# Shaping a nanobody interface against a DUF4376 protein

The target was a DUF4376 domain-containing protein from Campylobacterales, possibly just one domain of it: MPKGKKTIIKDIKLLDNDEIIINGKEYVILENTKDIQTAKTMKISSNGNRILRFEDEKKKATIDVKREINIFKVTFIDKERAKKFNKDNDKKWILENDKKELIATANSFIKAREILAKLQDKKSENYEKQIGTTIFFYIEY

The binder began as this nanobody: QVQLQESGGGLVQPGGSLRLSCAASGSISSIILVGWYRQPPGKQREWVATILDDGTTTYADSVKGRFAISRDNAKNTVYLQMNDLKPEDTAVYYCNAFGGGVNSWGQGTQVTVSS

Modelled complex:
Amino acid sequence: MPKGKKTIIKDIKLLDNDEIIINGKEYVILENTKDIQTAKTMKISSNGNRILRFEDEKKKATIDVKREINIFKVTFIDKERAKKFNKDNDKKWILENDKKELIATANSFIKAREILAKLQDKKSENYEKQIGTTIFFYIEY
Amino acid sequence: QVQLQESGGGLVQPGGSLRLSCAASGSISSIILVGWYRQPPGKQREWVATILDDGTTTYADSVKGRFAISRDNAKNTVYLQMNDLKPEDTAVYYCNAFGGGVNSWGQGTQVTVSS
């Protein structure tokens, strides 16, 4: 991680569902971290525009966060790969030439999984009627 | 089969507003999601906003705070309220309905933001 700048923490609030609010901005916690909710000064560094590291110098603790989790729809070209994905949900079955569209975002893993579960309820009458077995959904963070 | 028809597009100045409608020929109350997508000139189609059957809404970063998606089940219509429009919002806007045995697209409505 690049060397961060110190930032005064005006407000830090840990939410349920792996979310944290830091100075009024919502983030998804990516890494298990020590509790730094009481920190008054933190270094903020960025690994590009997607992962932010907040670091409490006194406690030598870090929090890595991300702003959004993406939910994608994939339409498989190959029905056999679709069947394999349906079985294990492993993203290795999704290839570059499969059609992928972003369809939603979420600010927590729990919320992302709730959206995903609704879309991929395999026992639902709606799932079985969703144009066969080549359309599935996945999250990416 | 559900047929979708978008309307409400047009020419508008930057900072202006438009409300798009996606009218369905059948009930959309059992549809799992309805989404708005847009295709800018010479670019691939991109996601704009989604409303789920429970009323949950999500938005692309580029439109958060400016666009609002809503749904009127009695009219079988989904709306996209677009405020503070920018030249970058110029595109053909499509709606898509998915779920309940449906995967339908409309034919699109043109939105042009130009001074």
């Amino acid at each position: 991680m690049p060397k961060g700048k110190k930032t005064i923490i005006k407000d830090i609030k840990l939410l349920d569902n792996d979310e944290i609010i830091i100075n009024g901005k919502e983030y998804v916690i990516l890494e298990n971290t020590k509790d730094i909710q009481t920190a008054k000064t933190m270094k903020i560094s960025s690994n590009g525009n997607r992962i932010l590291r907040f670091e409490d110098e006194k406690k030598k603790a870090t929090i890595d966060v991300k702003r959004e989790i993406n939910i994608f729809k994939v339409t498989f070209i190959d029905k056999e790969r679709a069947k394999k994905f349906n079985k294990d949900n492993d993203k290795k079955w999704i290839l570059e030439n499969d059609k992928k569209e972003l369809i939603a975002t979420a600010n927590s893993f729990i919320k992302a999984r709730e959206i995903l579960a609704k879309l991929q309820d395999k026992k639902s009458e709606n799932y079985e009627k969703q144009i066969g077995t080549t359309i599935f959904f996945y999250i990416e963070y | 089969q559900v047929q979708l028809q978008e309307s409400g597009g047009g020419l508008v100045q930057p900072g202006g507003s438009l409300r798009l409608s996606c009218a369905a020929s059948g009930s959309i109350s059992s549809i799992i999601l309805v989404g708005w997508y847009r295709q800018p000139p010479g670019k691939q189609r991109e996601w704009v906003a989604t409303i789920l059957d429970d009323g949950t809404t999500t938005y692309a970063d580029s439109v958060k705070g400016r666009f609002a998606i809503s749904r009127d089940n009695a009219k079988n219509t989904v709306y996209l309220q677009m405020n503070d429009l920018k030249p970058e919002d110029t595109a053909v806007y499509y709606c898509n309905a998915f779920g309940g045995g449906v995967n339908s697209w409309g034919q699109g409505t043109q939105v042009t933001v130009s001074s």

Residues are numbered sequentially along each chain, without an antibody numbering scheme. Every structure and binding effect described here was predicted by computation, not measured.

The site on the target had three parts. A helix presented the hydrophobic Ile115 and Leu119 alongside Lys111 and Lys118. Strands supplied the stretch from Glu101 to Thr105, together with Lys73 and Phe137. A largely polar loop ran through Asn126, Gln130 and Ile131.

The starting nanobody met the strands with framework residues Arg45 and Trp47. Of its three variable loops, CDR1 and CDR2 reached the helix, while CDR3 placed Phe98 against target Phe137. We compared each variant with its parent, meaning the best design up to that point.

## Position 99 in CDR3

We began with Gly99→Asn in the binder, which gave a large predicted loss. The glycine had made no lasting contact with the target, yet with asparagine there the nanobody could not be placed reliably. No lost side-chain contact explained that, and the starting design remained the parent.

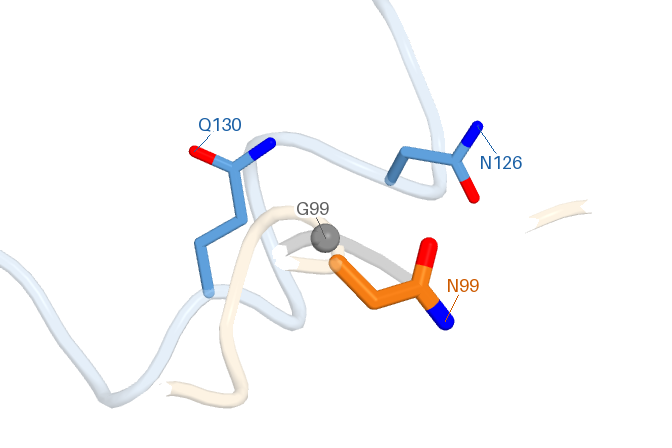
Gly99→Asn is overlaid on the parent's pose, with the old residue in gray, the new one in orange, and target Asn126 and Gln130 in blue. The close-ups each come from a single predicted structure, whose polar contacts are dashed; the discussion ignores those that don't recur across predictions.

A smaller side chain at the same spot, Gly99→Ser, also brought a large predicted loss. Again the model found no convincing arrangement for the complex. Glycine can adopt backbone angles that other residues resist, so the loop may have needed that freedom, or lacked room for a side chain.

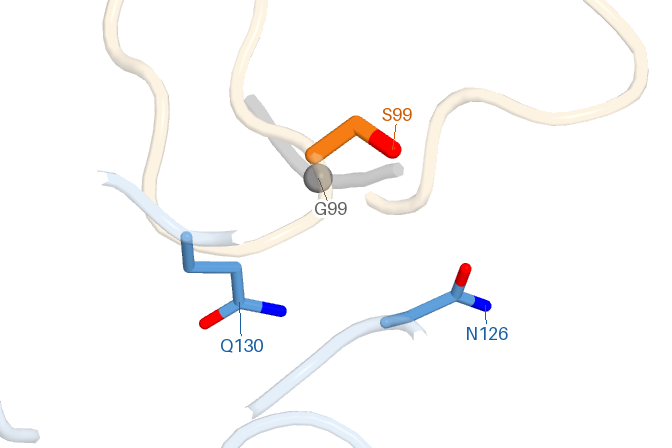
Gly99→Ser is overlaid on the parent's pose near target Asn126 and Gln130.

## CDR1 between strand and helix

For binder Leu33→Val, the result was a large predicted loss. Leucine had bridged target Ile103 on a strand and Leu119 on the helix, whereas the valine variant had no dependable pose. Valine is hydrophobic too, but it is shorter and branches nearer the backbone, and that shape probably suited the gap poorly.

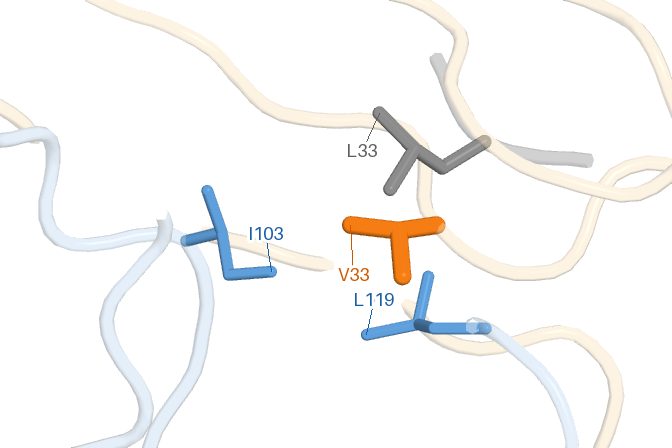
Leu33→Val is shown with target Ile103 and Leu119.

## CDR3 and CDR2 across the strands and helix

Next came binder Asn103→Glu, and with it a large predicted gain. The asparagine had lacked a steady partner. Glutamate lay against target Lys73, formed a salt bridge with it, and made a backbone hydrogen bond to target Gln130. Its extra length and negative charge plausibly let it use a lysine that asparagine could not.

Elsewhere, binder Tyr37 now rested on target Glu101 and Ile103, although binder Arg45 came near the like-charged target Lys73. This variant became the parent.

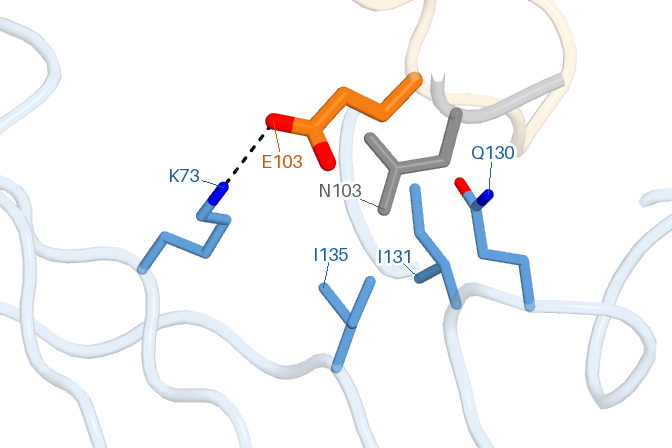
Asn103→Glu is shown among target Lys73, Gln130, Ile131 and Ile135.

The binder pair Asp53→Asn/Phe98→Leu produced a predicted gain. In CDR2, position 53 gave up its salt bridge to target Lys118 and only grazed that residue. In the parent, Phe98 had touched target Lys73, Ile103, Leu119 and Phe137, and leucine kept only the last two.

Those reduced contacts did not explain the gain. Perhaps a smaller hydrophobic residue sat more comfortably between helix and strand, but neither mutation was tested alone, so neither can take the credit. Both joined Glu103 in the new parent.

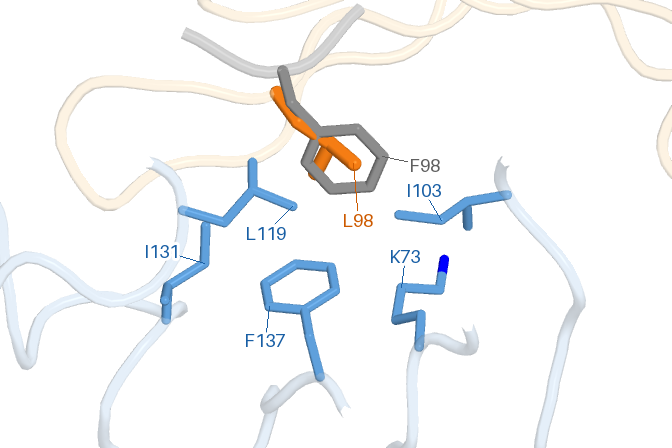
Phe98→Leu is shown with target Lys73, Ile103, Leu119, Ile131 and Phe137.

Within CDR2, Leu52→Val/Thr58→Met left predicted binding essentially unchanged. Valine still met target Ile115, as leucine had. Methionine lay along target Ala104, Thr105 and Ala106, where threonine had only brushed the first two. The broader contact brought no net advantage, so the parent stayed.

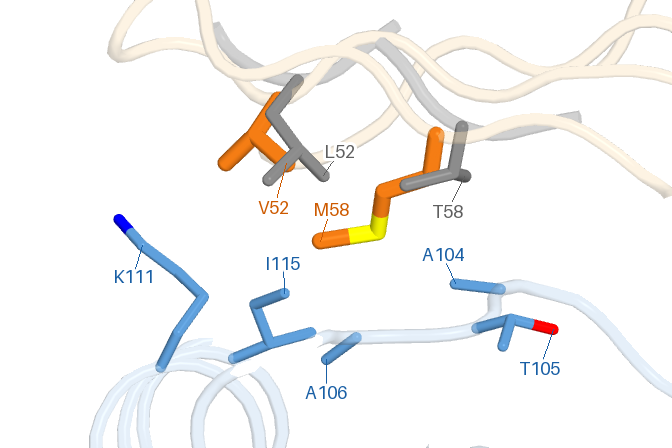
Leu52→Val/Thr58→Met is shown with target Ala104, Thr105, Ala106, Lys111 and Ile115.

## Around the helix and the adjoining loop

Binder Gly100→Ser was neutral in the prediction. Glycine had shared a backbone-to-backbone hydrogen bond with target Asn126. Serine instead touched target Asp121 and hydrogen-bonded to its backbone, while binder Leu98 traded target Leu119 for Ile103. Position 100 thus tolerated serine, possibly by exchanging one polar contact for another, but the mutation was not kept.

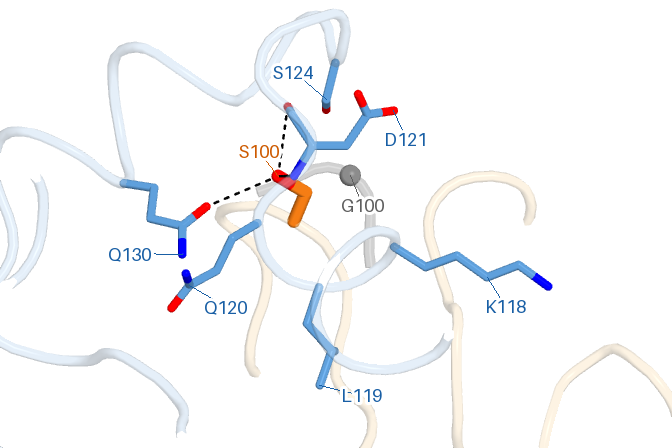
Gly100→Ser is shown beside target Lys118, Leu119, Gln120, Asp121, Ser124 and Gln130.

In CDR1, Ile32→Met led to a large predicted loss. Both side chains lay against target Lys118 and Leu119, so the contacts offered no clear reason. One possibility is that the stiff, branched isoleucine fitted the helix surface better than a flexible methionine.

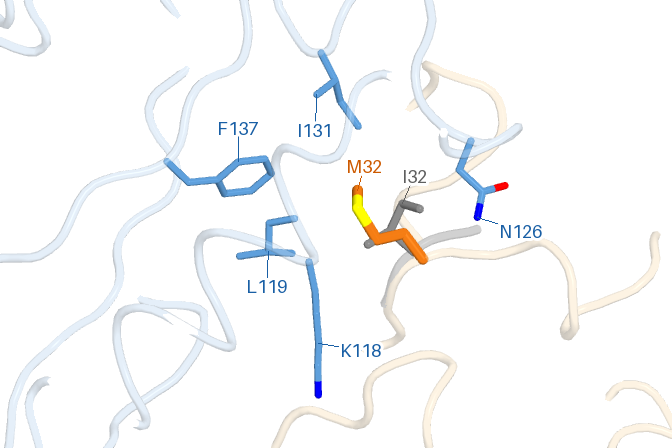
Ile32→Met is shown with target Lys118, Leu119 and Asn126, the parent overlaid on the variant's pose.

With Leu98→Gly in CDR3, we saw a large predicted loss. Leucine had joined target Leu119 to Phe137, and without it the binder's placement became uncertain. Since this mutation stood alone, it showed that position 98 mattered in the model. Glycine likely left a hydrophobic gap and may also have loosened the loop.

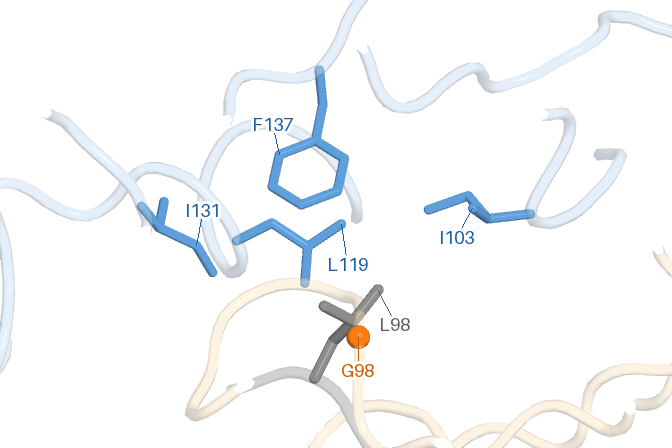
Leu98→Gly is overlaid on the parent's pose, with target Ile103, Leu119, Ile131 and Phe137.

Binder Leu52→Asp/Leu98→Asn likewise ended in a large predicted loss. The leucines had covered target Ile115, Leu119 and Phe137, and the variant yielded no trustworthy complex. Burying charged or polar groups against such surfaces costs them their bonds to water. That was a reasonable explanation, though the two mutations' shares could not be separated.

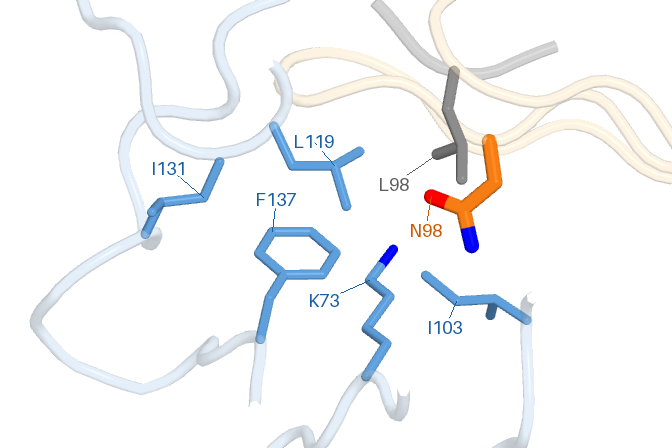
Leu98→Asn is shown among target Lys73, Ile103, Leu119, Ile131 and Phe137.

## CDR3 along the target loop

Combining Leu52→Val/Val102→Met in the binder made no appreciable difference to the prediction. Valine at 52 again held on to target Ile115. At 102, valine had rested on target Asn126, whereas methionine skimmed Asn126, Gln130 and Ile131. The parent was retained, but two neutral variants now suggested that position 52 accepted a smaller hydrophobic residue.

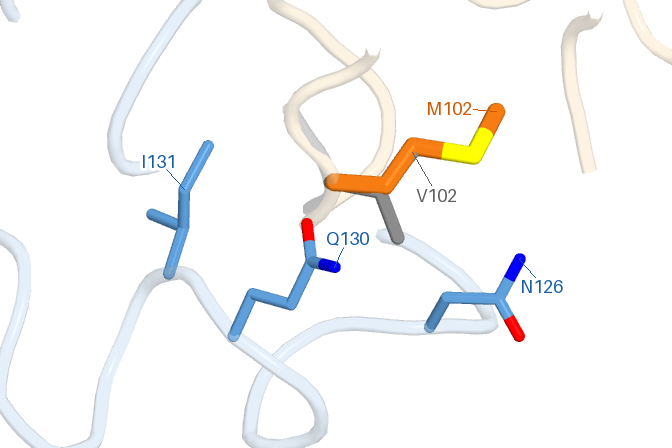
Val102→Met is shown next to target Asn126, Gln130 and Ile131.

One residue earlier in CDR3, Gly101→Ser caused a predicted loss. Glycine had made a backbone-to-backbone hydrogen bond with target Ile131. Serine kept it, added another with target Gln130 and touched target Lys129. The contacts alone did not account for the loss, and fitting a side chain here may have strained the loop.

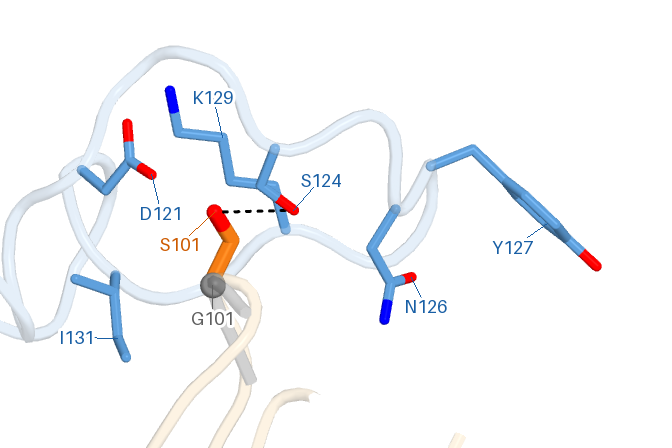
Gly101→Ser is shown with target Asp121, Ser124, Asn126, Tyr127, Lys129 and Ile131.

## CDR1 and CDR3 around target Leu119 and Phe137

Back in CDR1, Leu33→Ile came out as a large predicted loss. Isoleucine still touched target Leu119, but the binder shifted, parting its Ile32 from target Lys118 and its Tyr37 from target Glu101. Isoleucine matches leucine in size but branches near the backbone, as valine does. Together, the two variants suggested that position 33 depended on leucine's shape.

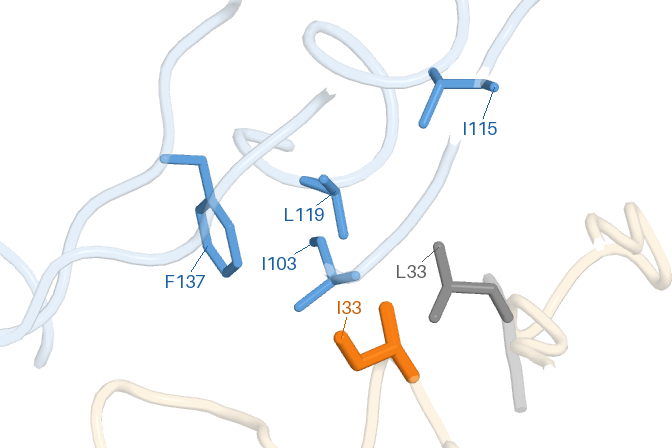
Leu33→Ile is shown with target Ile103, Ile115, Leu119 and Phe137.

The CDR3 pair Leu98→Arg/Glu103→Leu gave a large predicted loss. No reliable pose remained to inspect. Arginine put a charge where leucine had met target Leu119 and Phe137, while leucine at 103 could not form the salt bridge to target Lys73. Either mismatch, or both, could have been responsible.

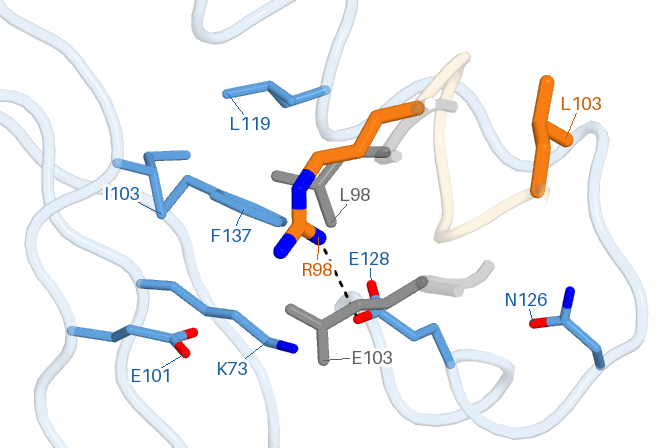
Leu98→Arg/Glu103→Leu is shown with target residues including Lys73, Glu101, Leu119 and Phe137.

Binder Gly101→Leu registered a predicted loss. In place of glycine's backbone bond to target Ile131, leucine leaned on target Gln130, Thr133 and Phe137. Binder Glu103 also lost its backbone hydrogen bond to target Gln130. With both serine and leucine falling short, glycine seemed best suited to this close approach between backbones.

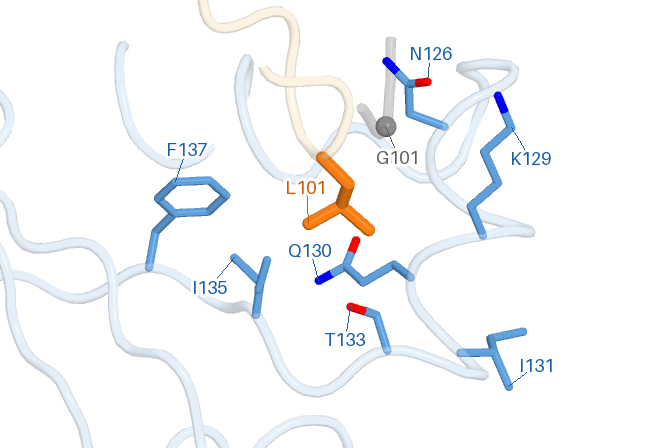
Gly101→Leu is shown with target residues including Gln130, Ile131, Thr133 and Phe137.

For binder Asn53→Arg/Leu98→Trp, the predicted loss was large. Asparagine had grazed target Lys118, whereas arginine reached the backbone of target Glu125 and lay against Asn126. Tryptophan kept target Phe137 but exchanged Leu119 for Lys73, Ile131 and Ile135.

The whole binder moved, and its Ile32 and Leu33 lost their hold on the helix. The bulkier pair may have drawn CDR1 out of place, though neither mutation could be blamed alone.

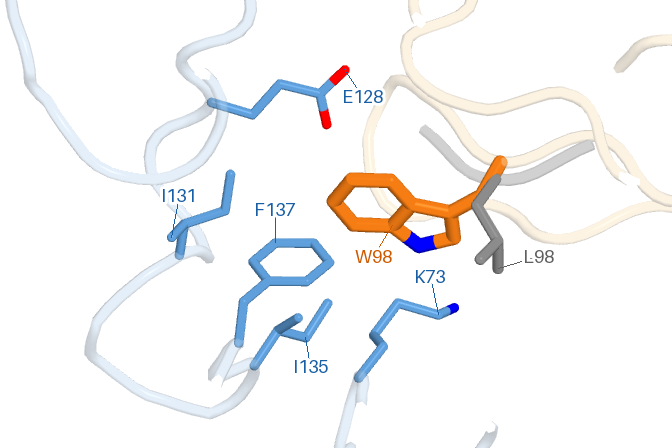
Leu98→Trp is shown with target Lys73, Glu128, Ile131, Ile135 and Phe137, the parent overlaid on the variant's pose.

## The whole interface

The best design carried Asp53→Asn/Phe98→Leu/Asn103→Glu. It showed a large predicted gain over the start, with a confidently modelled interface.

Its sequence was: QVQLQESGGGLVQPGGSLRLSCAASGSISSIILVGWYRQPPGKQREWVATILNDGTTTYADSVKGRFAISRDNAKNTVYLQMNDLKPEDTAVYYCNALGGGVESWGQGTQVTVSS

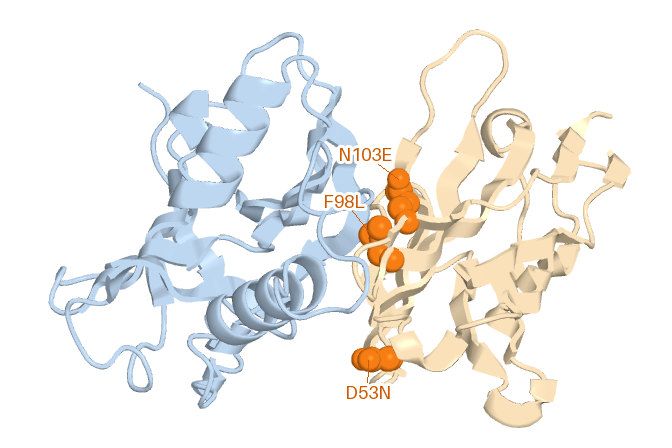
The final complex shows the target in pale blue and the binder in pale orange, with the side chains from Asp53→Asn/Phe98→Leu/Asn103→Glu as orange spheres.

So what did this target want? The predictions favored a closely fitted hydrophobic center, with binder Ile32, Leu33 and Leu98 around target Leu119, and Leu98 also reaching target Phe137. Leucine or valine served at binder position 52, against target Ile115. Beside that center, they favored glutamate at binder position 103, paired with target Lys73, and glycine at binder positions 99 and 101. Positions 100 and 102 appeared more forgiving.

Binder Tyr37, Arg45, Trp47 and Thr50 held the target strand from Glu101 to Thr105, while binder Asp54 and Lys64 formed salt bridges with target Lys111 and Glu68, respectively. None of these was mutated, so their preferences remained untested.

The predictions argued against reshaping binder Ile32 or Leu33, even conservatively, against adding side chains at 99 or 101, and against removing the one at 98. Less directly, the paired mutations warned against polar, charged or oversized residues in the hydrophobic center. Overall, the predictions favored matching shape and charge over simply touching more of the target.